The starting design was a helical minibinder of 76 residues that laid its second and third helices against a helical face of the target, a pectinesterase inhibitor domain-containing protein from Cyperoideae. All structures and outcomes here were computed rather than measured, and real binding may differ.

Target sequence: MCAKTTYTRVCVFSLSPYKITITNSTINLARAAVSVSLDAARSASSLVTRLSSNGVLTPSETFAVRDCVPTMGDSVMVLQKSLDTMVTLKESKLAGNWMEMDNIKTWVSAAMTDENTCMSGFTGGEIAAKRLKRKVMDAMQRTSNALALLALIGPGST

Starting binder sequence: MLSDEELLEEAKRVAREYAEERIRKGKPVNSMELADLVKARFKEEIYRDPRGFEVFLAQLSEAIALARRIVRERRA

Modelled complex:
């Protein structure tokens, strides 16, 4: 399953603590990937909120951090909605309900776009926001892996 | 029946209208709200061929980015 992701090492490393085997259902693996993505997005969103409130930032960093507050906030919201939807639907029902799976894929894709928007504001010369940039990169990689695994579920996977 | 290029232009039109409405109300872009609007607009086109949903996801990414850019530039 991880061999089908763009960030294969990140996929393997991030999912190994959940003791998920490749022989488990693709839905369980995708749910774990969404959960890992949400954790990363929350970590980045928490840091950007703190930097926005009491960080000492260059003018360039201030502009980038300001854009990341709403974008990372929206990413957390749509990833949370995606995970809640996966948890609420029973596994067999989720696999048979391709419209709900398409909603989940849509929301995870929106999260990826929001994270990309946050990242696009960084110029590469960050000092105080360097850790935030790394956390956003991490969230993007984990969100990309989740989307790739979700793409294996439903009619379009074949 | 709209081509992939025509669907992209329609997704951008939805994004522009959404962004202008957000600006008029003094409200930010909400990516979940916009995603739902774009998906609802092209529901039948998404499922016409095996790759339709993948194309829709690419168009959605363009739409969200465009809406956020319009709101950002209007404030600048």

At one end of the site, binder S31, R68 and R72 met an acidic patch formed by target D67, D74 and D114. At the other, binder K39, Y47 and F53 gathered around target D102. Binder M32, F56 and I64 added nonpolar packing. Every substitution below was made in the binder, on the working design, meaning the best one up to that point.

The first design was S31R+S61N. S31 had hydrogen-bonded to target D114 and, through its backbone, to target D74, while S61 had bonded to target T113. The pair ranked far worse, and the binder could not be placed reliably. Arginine may have been too bulky for position 31, although the effect of S61N could not be separated.

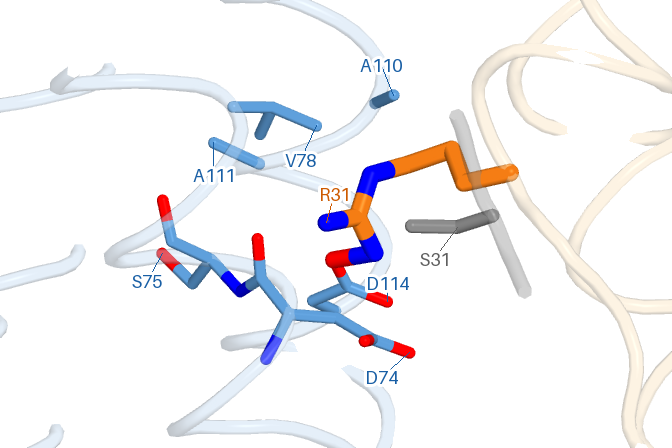
S31R beside target D74, V78, A110 and D114, with the old side chain gray, the new one orange and target residues blue. Throughout, dashed lines are the polar contacts of just the one model drawn; the description keeps to bonds found in a majority of the models.

K39L+Y47V+F53D changed the group packed around target D102, where K39 had also contacted target N103 and T106, Y47 target W98, and F53 target K105. Computed binding went down sharply, with no dependable pose. Likely costs were the loss of aromatic surface and a new negative charge next to target D102.

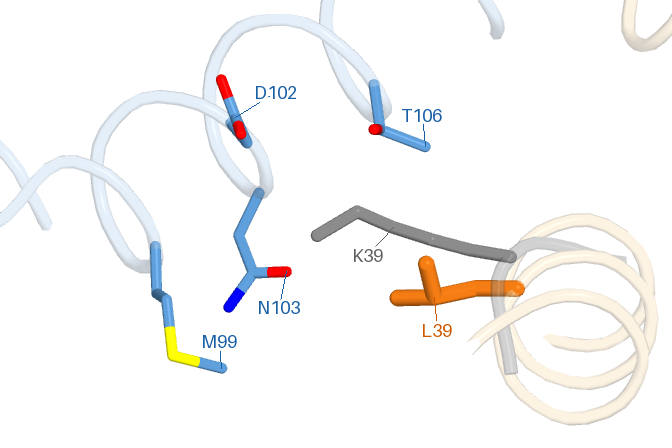
K39L, laid onto the earlier pose, near target M99, D102, N103 and T106.

K39H+L57N replaced the same lysine, a hydrogen-bond partner of target N103, and a third-helix leucine that grazed target K105, T106 and S109. This design came out far behind in the prediction. Its placement was too uncertain for contacts to show which substitution mattered.

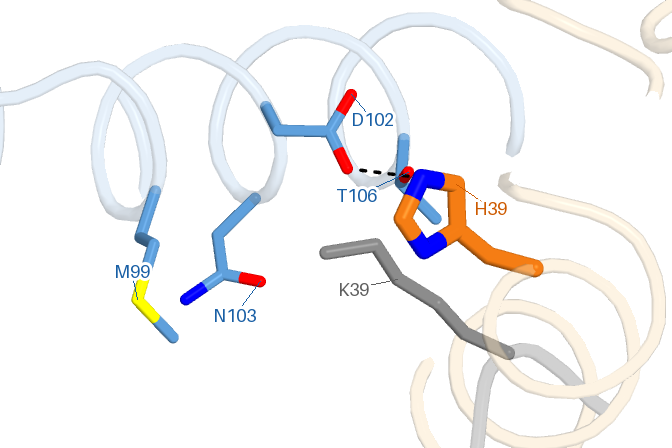
K39H with target M99, D102, N103 and T106.

In V29R+R68Y, the loop valine had only brushed target D74, whereas R68 had rested on target T71 and formed salt bridges with D74 and D114. The ranking was about the same, so the starting sequence remained the working design. R29 now paired with target D74 and leaned on P70. Y68 hydrogen-bonded to target D74 and D114 and covered T71 and T117. These contacts plausibly made up for the lost salt bridges.

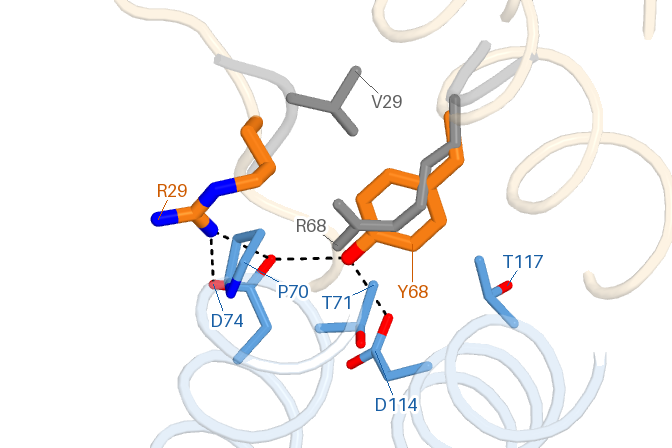
R68Y and V29R among target P70, T71, D74, D114 and T117.

Next came N30F+Y47K+F53H. Loop residue N30 had lightly touched target D74 and M77, Y47 had lain on target W98 and bonded to D102, and F53 had lain on target D102 and K105. The set was predicted to impair binding. F30 settled against target D74, M77 and V78, and H53 bonded to target D102, but K47 found no lasting partner. Losing the tyrosine's contacts and the backbone bond from binder S31 may have outweighed the gains.

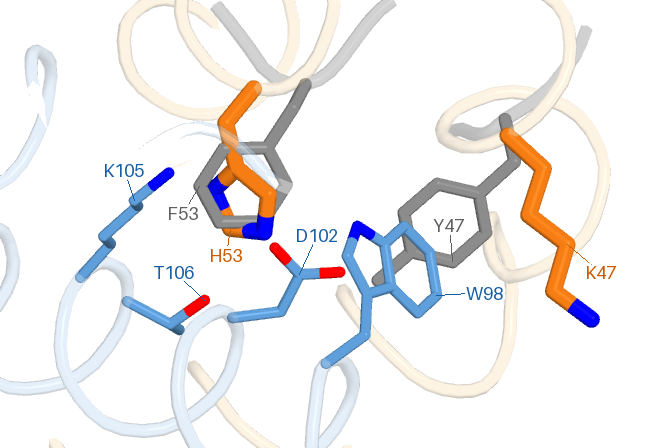
F53H and Y47K near target W98, D102, K105 and T106.

D36N+A65K altered a second-helix aspartate hydrogen-bonded to target W107 and a third-helix alanine just within reach of target T113. It ranked better and became the working design. N36 kept the bond, K65 only skimmed target T113 and T117, and binder K39 came off target T106, so the contacts did not explain the gain. Both substitutions made the binder more positive, which may suit this acidic face.

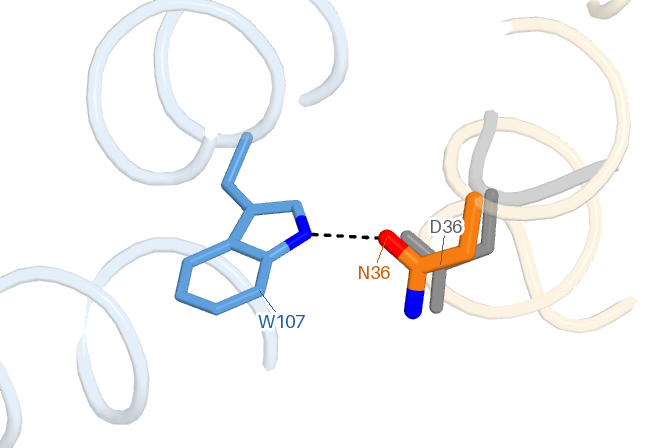
D36N next to target W107.

V29Y+M32S+F56N followed. V29 had been at the edge of target D74, M32 had nestled against target V78, K81 and W107, and F56 had covered target T106. The design was far inferior by the score and had no trustworthy pose. Smaller polar side chains at 32 and 56 probably stripped nonpolar packing from the interface.

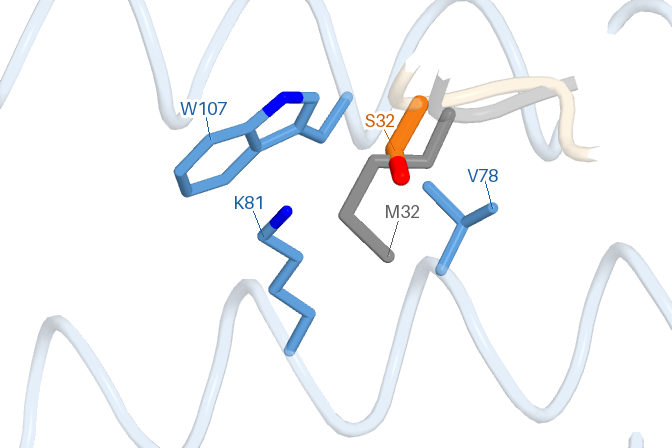
M32S with target V78, K81 and W107.

E44P+R68W combined a second-helix position that had no consistent target contact with the arginine bridging target D74 and D114. Computed binding went up, and both substitutions were carried forward. W68 spread across target P70, T71, D74, D114 and T117, with a hydrogen bond to D114. Binder S31 gained a further bond to target D74 and binder K65 settled on target T113, though binder Y47 lost its bond to target D102. The broad indole ring, able both to pack and to donate a hydrogen bond, was a plausible cause. P44 stayed clear of the target, but removing an acid there could also have contributed.

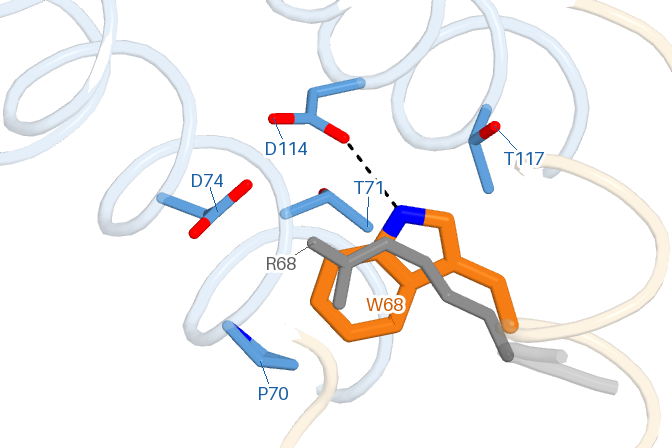
R68W against target P70, T71, D74, D114 and T117.

In P28S+L37I+K39H, neither P28 in the loop nor L37 in the second helix had steadily touched the target, while K39 had bonded to target N103. The combination came out ahead in the prediction and became the working design. S28 brushed target P70, I37 stayed off the interface, and H39 lightly met target M99, N103 and T106. Binder Y47 regained its bond and packing with target D102, perhaps the source of the gain. Since K39H was tolerated here, L57N became the likelier cause of the earlier K39H+L57N loss, though the backgrounds differed.

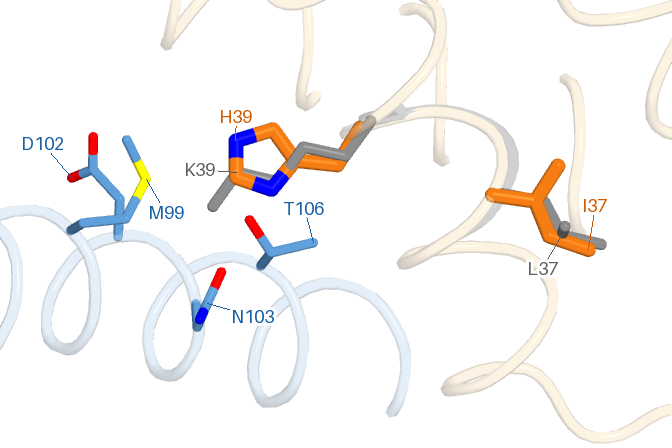
K39H and L37I, shown with target M99, D102, N103 and T106.

S31T+W68T changed the serine bonded to target D74 and D114 and the tryptophan lying over the same acids. It ranked far worse. T31 kept the serine's bonds and added packing on target V78 and A110, but T68 scarcely reached target T117, and binder K65 slipped off target T113. This pattern pointed to the missing ring as the larger cost.

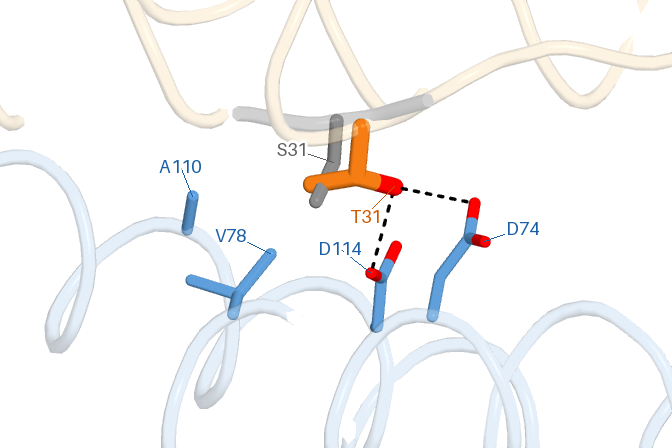
S31T among target D74, V78, A110 and D114.

L57F+K65P lay in the third helix, where L57 had rested on target S109 and K65 on target T113. Computed binding went down. F57 extended to target L147 and P65 still met target T113, but the binder shifted, taking its F53 off target D102, breaking the bond from its S61 to target T113, and loosening its W68 from target D114. Proline may have distorted the helix, or the larger ring may have pushed it aside.

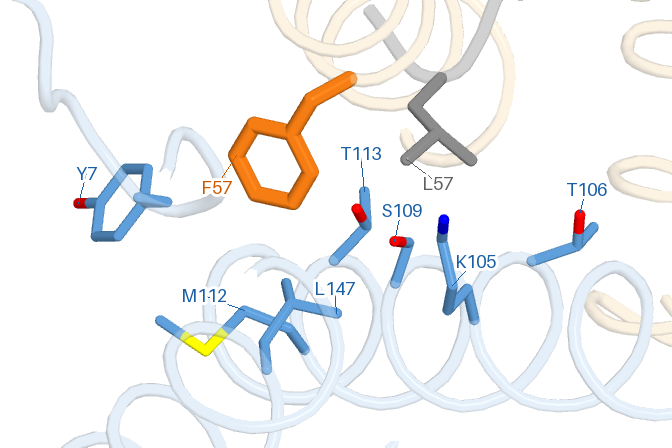
L57F near target K105, T106, S109, T113 and L147.

S31Y+L60S replaced the serine at target D74 and D114 along with a leucine in marginal contact with target T106. The pair was predicted to impair binding severely, and no clear binding arrangement emerged. Tyrosine, like arginine, probably did not fit at 31, though losing L60 might also have weakened the binder's own fold.

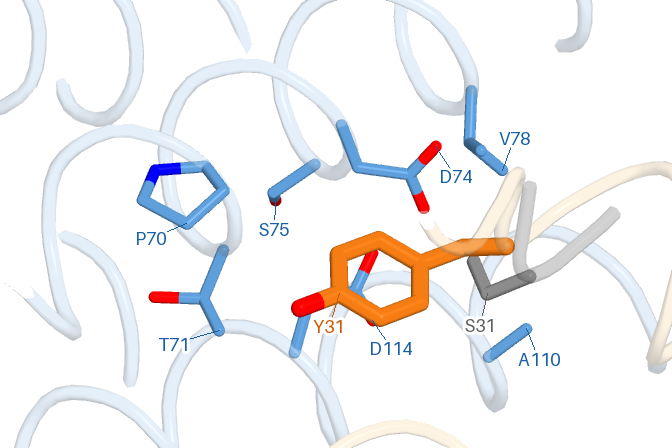
S31Y, laid onto the earlier pose, with target T71, D74, V78, A110 and D114.

Both positions in S61A+K65E had faced target T113, the serine through a hydrogen bond and the lysine through packing. Predicted binding was essentially unchanged, and the working design was kept. A61 lost the bond, E65 still lay on target T113, and binder L57 left target S109. Neither the hydroxyl at 61 nor the positive charge at 65 appeared essential, which weakened a simple charge explanation for D36N+A65K.

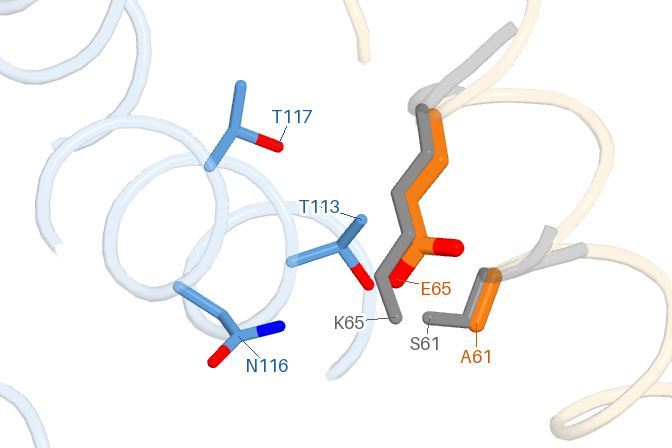
K65E and S61A beside target T113, N116 and T117.

K43L+R75F exchanged a lysine resting on target M99 and an arginine close to the similarly charged target R66. The design came out about level in the prediction and was not adopted. Neither new residue held a target contact. Relief of repulsion may have offset the lost packing, or both positions may have mattered little.

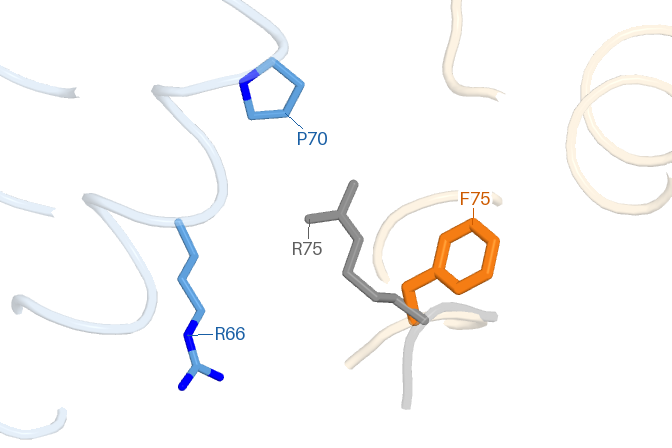
R75F with target R66 and P70.

S31A+W68R removed the serine hydroxyl bonded to target D74 and D114 and put arginine back where tryptophan had covered that patch. It was far inferior by the score. A31 kept only the backbone bond, R68 recovered its salt bridges but covered less surface, and binder R72 stopped packing against target D67. The salt bridges apparently could not compensate for losing hydroxyl and ring together.

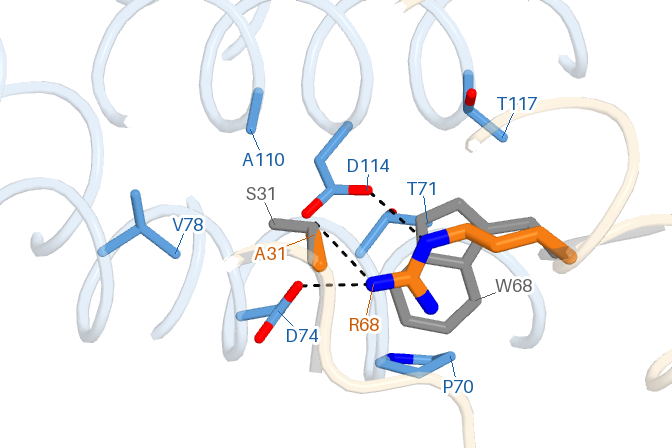
W68R and S31A among target P70, T71, D74, V78, D114 and T117.

In S31Y+M32G+S61A, the serines had bonded to target D74, D114 and T113, and the methionine had sat on target V78, K81 and W107. Computed binding went down steeply. The binder adopted a different pose, with Y31 at target S109, M112 and N116, and with G32 and A61 making only faint contact. Crowding at 31 and the missing side chain at 32 probably undid the original fit.

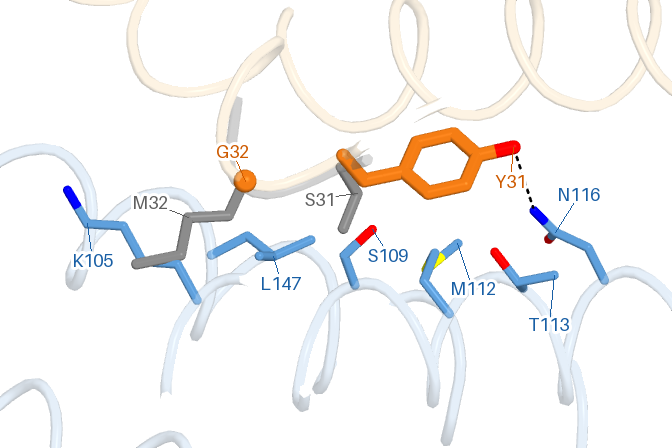
S31Y and M32G, with the old binder laid onto the new pose, near target K105, S109, M112, N116 and L147.

H39Q+F53N+R75D changed the histidine grazing target M99, N103 and T106, the phenylalanine on target D102 and K105, and the arginine near target R66. It ranked worse. Q39 and N53 touched the target only lightly, D75 had no regular partner, and binder Y47 lost its hold on target D102. Weakening of the aromatic cluster seemed the likely reason, though no substitution was isolated.

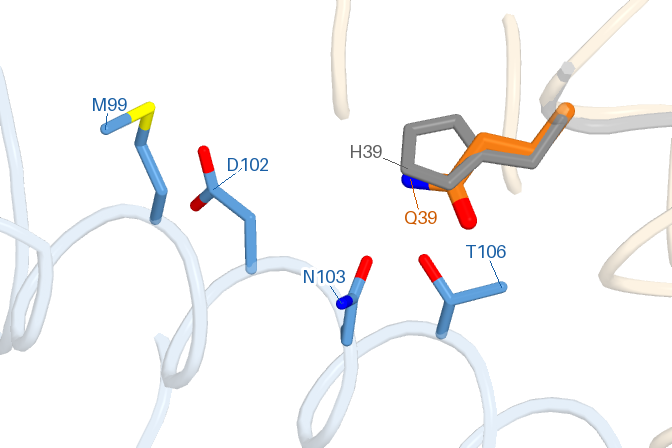
H39Q near target M99, D102, N103 and T106.

The best design overall was P28S+D36N+L37I+K39H+E44P+A65K+R68W. It ranked far better than the start, and its interface was predicted with confidence.

Final binder sequence: MLSDEELLEEAKRVAREYAEERIRKGKSVNSMELANIVHARFKPEIYRDPRGFEVFLAQLSEAIKLAWRIVRERRA

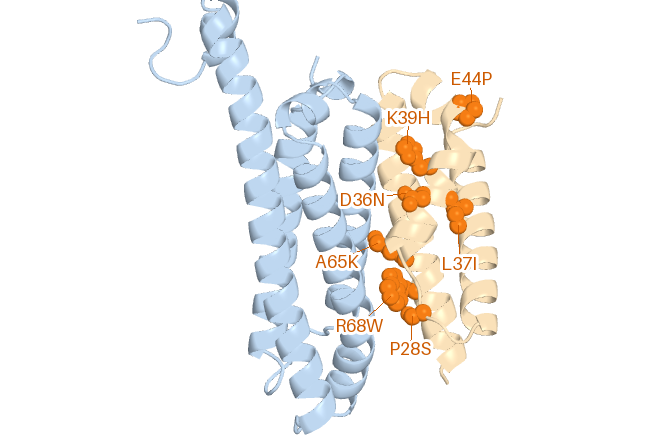
The whole final complex, with the target pale blue, the binder pale orange and side chains that differ from the start as orange spheres.

Because substitutions always came in groups, the preferences of single positions remain inferences. At target D74 and D114, the predictions favor a small hydroxyl side chain at binder 31 and a broad, hydrogen-bonding aromatic at binder 68, with serine and tryptophan the best pairing seen and binder R72 bridging to target D67 nearby. Across the middle, they favor nonpolar packing from binder M32, F56, L57 and I64, and a hydrogen bond from binder N36 to target W107. Around target W98, D102 and K105, they favor aromatic rings at binder 47 and 53, with histidine accepted at 39. Binder positions 43, 61, 65 and 75 look more permissive. The predictions argue against bulky residues at 31, a short side chain at 68, small or polar replacements for the nonpolar and aromatic contacts, and proline at 65 in the third helix.